Scientist: Which surface of the target, an esterase, does this 64-residue minibinder cover?

The target sequence: MTVHLVYLHGFLSSPFSLKAQDTAVWMAEQRLADYFHCPQLPMDPLAACAALEGAIERLHGEPFCLIGSSLGGYFATWAAEEYGSRAILINPAVRPYALLKHHLGPQRNYQTGEYHVIDASFAPALKSLEREVSDPRRYWLLAQTGDEVLDYREAVDKYAGCRQTVIDGGDHGFRNYPEWLPAIWDFAQGQA

The starting binder: SREEIVAEFRRVMEEFKRYLREEEGTNIVTLSAFAEFLQEVKGFDPDEIETYLLLFMQLWPGNQ

Colleague: Mostly loops. Binder helix 2 lies against target Q107, R108 and Y110, while helix 3 covers a largely hydrophobic patch including target F11, L12, L100 and V149. All structures and outcomes here are computed rather than measured, with each mutation's effect inferred from the predicted interface.

Scientist: In the model, does A33->G tighten or loosen the complex?

Colleague: Neither, so the starting design remains the running best. The binder shifts its pose, but this helix 2 position makes no lasting target contact with or without its methyl group.

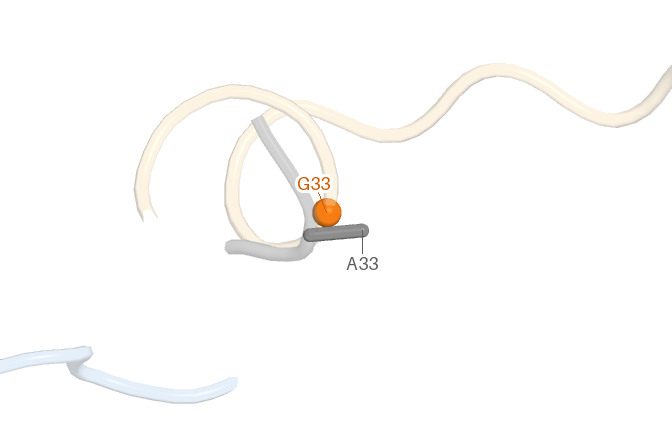
A33->G, with the old side chain gray and the new orange; target residues, otherwise blue, are too distant to appear. In every panel, a dashed line is a polar contact in that particular model; some don't hold up in repeat predictions, and the text doesn't count them.

Scientist: Do I5->T and Q39->F improve recognition of the target?

Colleague: Yes, predicted recognition improves, and this mutant becomes the running best. In helix 1, threonine rests against target E148 as isoleucine does. In helix 2, phenylalanine replaces glutamine against target Y110. Pairing aromatic rings plausibly helps, though neither mutation can take sole credit.

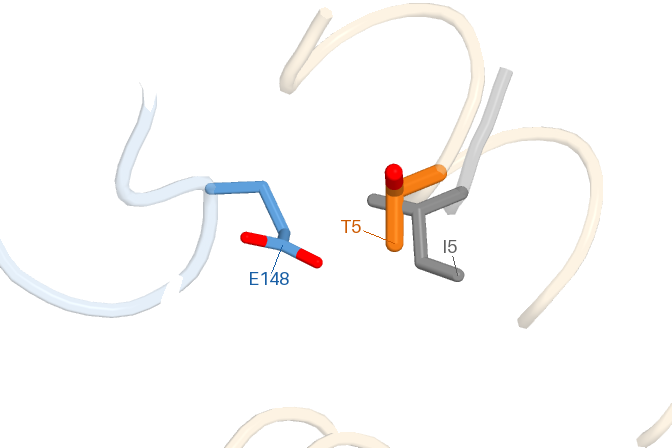
I5->T beside target E148.

Scientist: With F39->Y, D47->L and T51->N, would the complex be more or less stable?

Colleague: Far less stable, by prediction. In the running best, F39 meets target Y110, while helix 3 sets D47 against target L18 and T51 against target E148 and V149. The mutant cannot be placed reliably, so there are no new contacts to explain the loss.

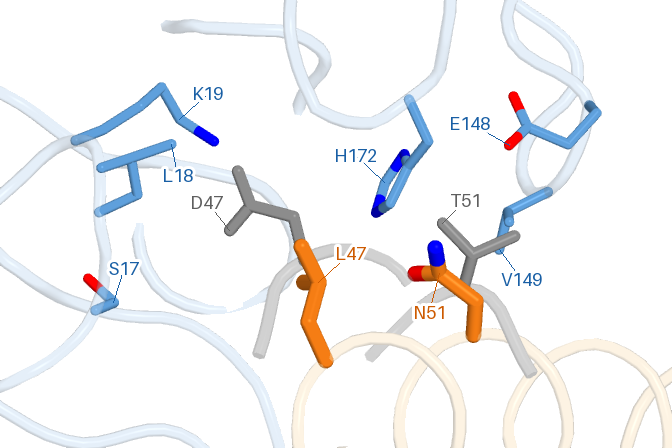
T51->N and D47->L, with target L18, K19, E148 and V149.

Scientist: What do L31->Q, S32->L and L54->F do to the strength of the complex?

Colleague: They weaken it greatly in the model. In helix 2, position 31 leaves target L12, and both 31 and 32 lose their hydrogen bonds to target Q107. In helix 3, position 54 trades target H172 for F11, and binder E50 loses its hydrogen bond to target S70. The damage could come from either helix.

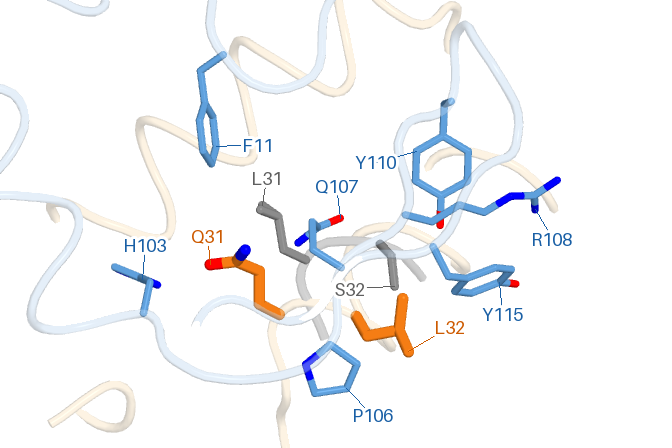
S32->L and L31->Q, with target H103, P106, Q107 and R108.

Scientist: Do S32->Q, L54->Y and M57->W tighten or loosen the modelled complex?

Colleague: They loosen it severely, leaving no trustworthy pose. Beforehand, S32 hydrogen-bonds to target Q107, L54 touches target V149 and H172, and M57, in helix 3, touches target F11 and L100. Every replacement is larger, so crowding is a possible cause.

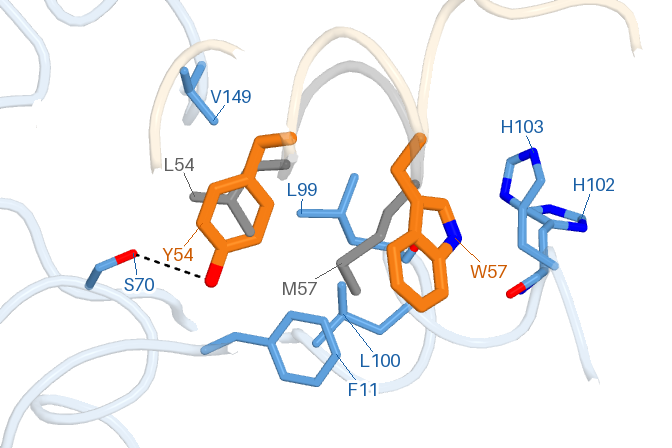
M57->W and L54->Y, with target F11, L100 and V149.

Scientist: Do R2->L, T51->N and G62->H confer better recognition?

Colleague: No, predicted recognition is much worse, and the binder's placement is uncertain. Leucine cannot reproduce the side-chain hydrogen bond from R2, in helix 1, to the backbone of target E148. G62, in a loop, only grazes target H102. T51->N again accompanies a failed placement, which makes it a suspect without isolating it.

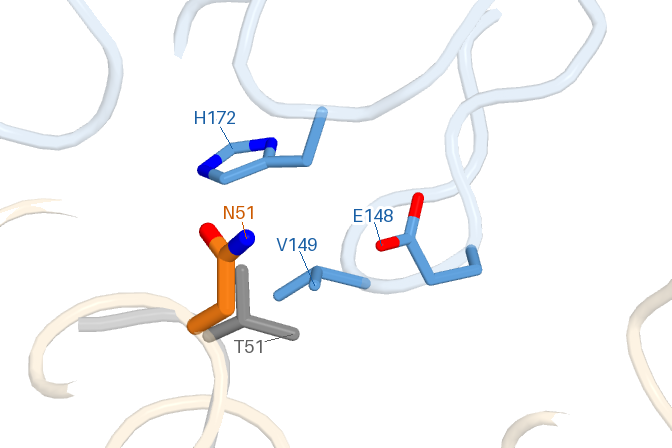
T51->N near target E148, V149 and H172.

Scientist: Would T51->S alone make the complex more or less stable?

Colleague: About equally stable in the prediction, so threonine stays. Lacking its methyl group, serine gives up the packing against target E148 and V149 and only brushes V149 and H172. Gains elsewhere, including a salt bridge from binder D47 to target K19, may compensate.

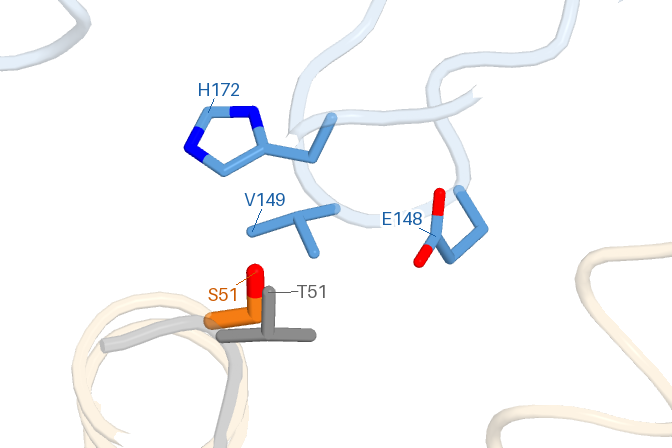
T51->S near target E148, V149 and H172.

Scientist: What do M57->L, P61->N and G62->P do to the complex's strength?

Colleague: Nothing notable is predicted, and they are not kept. Leucine covers target F11 and L100 as methionine does. In the binder's loop, position 61 loses a backbone hydrogen bond to target H102 while the new P62 settles against that histidine, perhaps an even exchange.

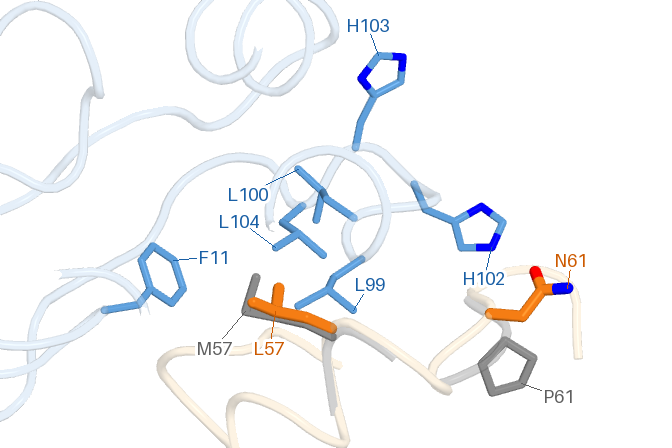
M57->L and P61->N, with target F11, L100 and H102.

Scientist: Does L54->I tighten or loosen the complex?

Colleague: It tightens the modelled complex and joins the running best. Isoleucine still touches target V149 and H172, but branches closer to the backbone, which may seat helix 3 better. Binder P46 now meets target L18, D47 forms a salt bridge with target K19, and E50 hydrogen-bonds to target H172. These gains apparently outweigh losing T51's packing and P61's hydrogen bond.

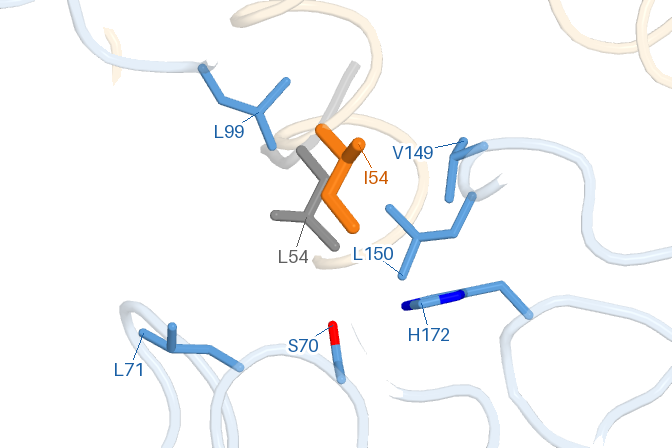
L54->I among target V149, L150 and H172.

Scientist: Do A33->G, M57->L and W60->Y improve recognition?

Colleague: Yes, computed recognition improves, and all three carry forward. Position 57 keeps target L99 and L100 and exchanges H103 for L104, placing leucine among leucines. Loop position 60 lets go of target H103, and G33 has no steady partner. The hydrophobic match may help, but A33->G and M57->L also appear in neutral mutants, so the cause is unresolved.

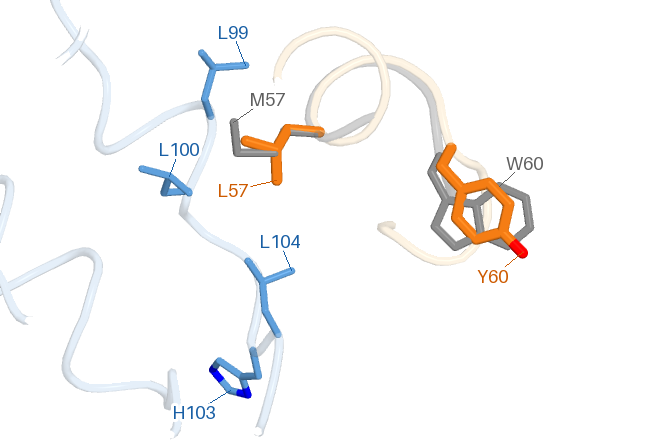
M57->L and W60->Y, with target L99, L100, H103 and L104.

Scientist: If L31->V and F39->M went in, would the complex be more or less stable?

Colleague: Much less stable, the model predicts. The shorter valine keeps target L12 and gains a backbone hydrogen bond to target Q107, but no longer reaches target F11. Methionine still meets target Y110, without an aromatic ring. Either change could be costly.

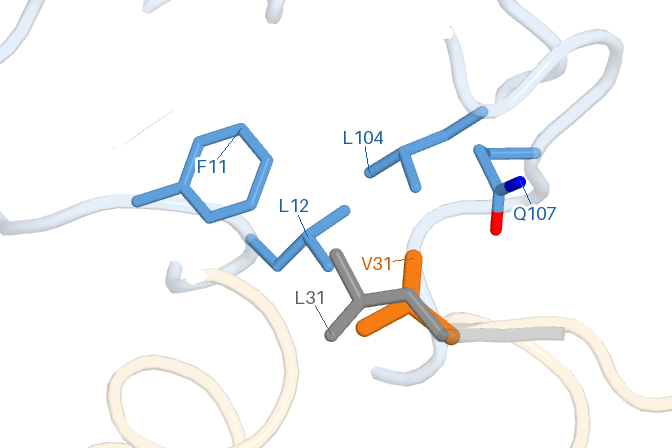
L31->V near target F11, L12 and Q107.

Scientist: What do E36->A and I54->F do to the strength of the complex?

Colleague: They sharply reduce its predicted strength. Alanine removes helix 2's salt bridge to target R108. Phenylalanine keeps target V149 and L150 but exchanges H172 for L99, and binder P46 leaves target L18. Each aromatic tried at 54 accompanies a large loss, though always alongside other mutations.

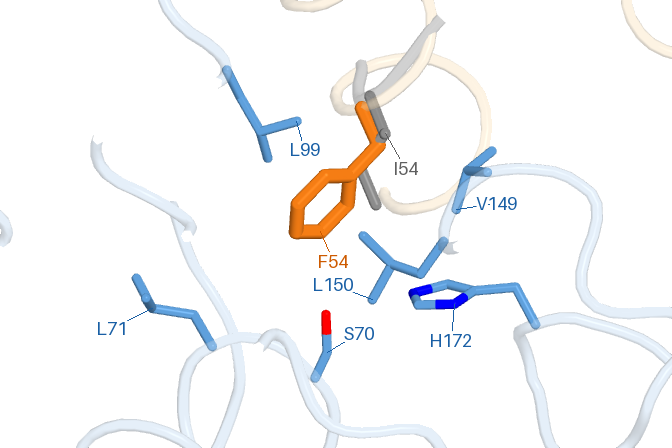
I54->F among target L99, V149, L150 and H172.

Scientist: Does T51->Y tighten or loosen the modelled complex?

Colleague: It loosens it greatly. Tyrosine presses against target E148 and V149, which threonine now only skims, but binder E50 loses its hydrogen bond to target H172, P46 leaves target L18, and D47 leaves target G173. The large ring probably nudges helix 3 out of position.

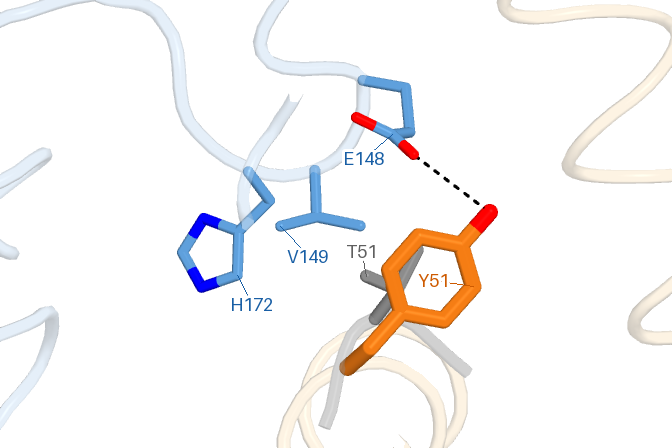
T51->Y near target E148, V149 and H172.

Scientist: Do F39->M and T51->V give better recognition?

Colleague: No, predicted recognition worsens. Methionine stays on target Y110, and valine sits more closely than threonine against target E148, V149 and H172. However, binder D47 loses its salt bridge to target K19 and its contact with target G173, so closer local packing may carry a price elsewhere.

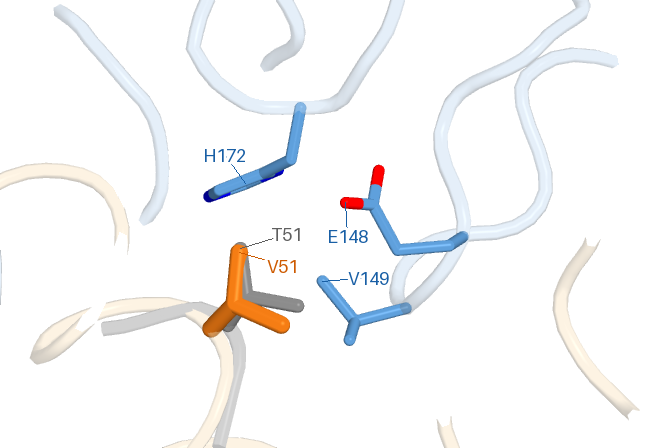
T51->V near target E148, V149 and H172.

Scientist: Would F39->Q and L57->M leave the complex more or less stable?

Colleague: Far less stable, by prediction. Both restore starting residues. Glutamine still touches target Y110, methionine swaps target L104 for H103, and binder Q58 loses its packing against target L99. This supports keeping F39 and L57 without separating their contributions.

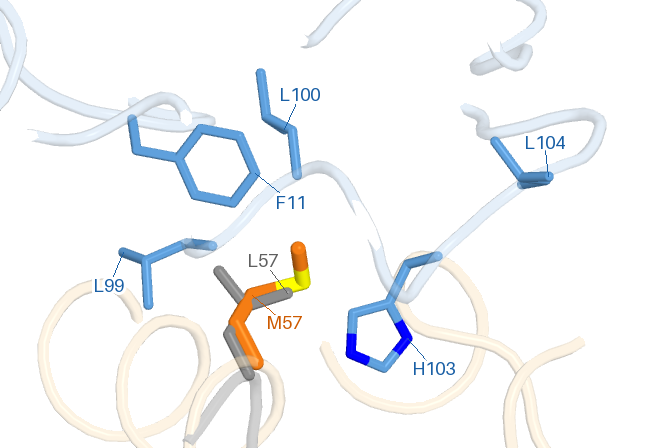
L57->M near target L99, L100, H103 and L104.

Scientist: Which design is best overall?

Colleague: The one carrying I5->T, A33->G, Q39->F, L54->I, M57->L and W60->Y. It is predicted to bind far better than the start, with a confidently modelled interface.

Its sequence: SREETVAEFRRVMEEFKRYLREEEGTNIVTLSGFAEFLFEVKGFDPDEIETYLILFLQLYPGNQ

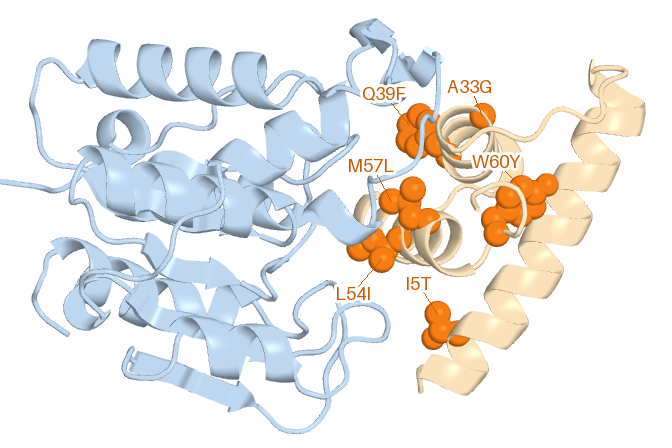
The final complex, with the target pale blue, the binder pale orange and side chains that differ from the start as orange spheres.

Scientist: What does this target want from a binder?

Colleague: The predictions favor well-fitted hydrophobic side chains flanked by polar anchors. The clearest case is isoleucine at 54, against target V149, L150 and H172. Combined mutations also point to phenylalanine at 39 against target Y110, leucine at 57 among the target's leucines, and leucine at 31 against target F11 and L12.

The favored design keeps hydrogen bonds from a small S32 to target Q107 and from E50 to target S70 and H172, with acidic E36 and D47 facing target R108 and K19. The predictions tolerate threonine or serine at 51 and disfavor tyrosine there. Less directly, they argue against asparagine at 51, aromatics at 54 and larger residues at 32.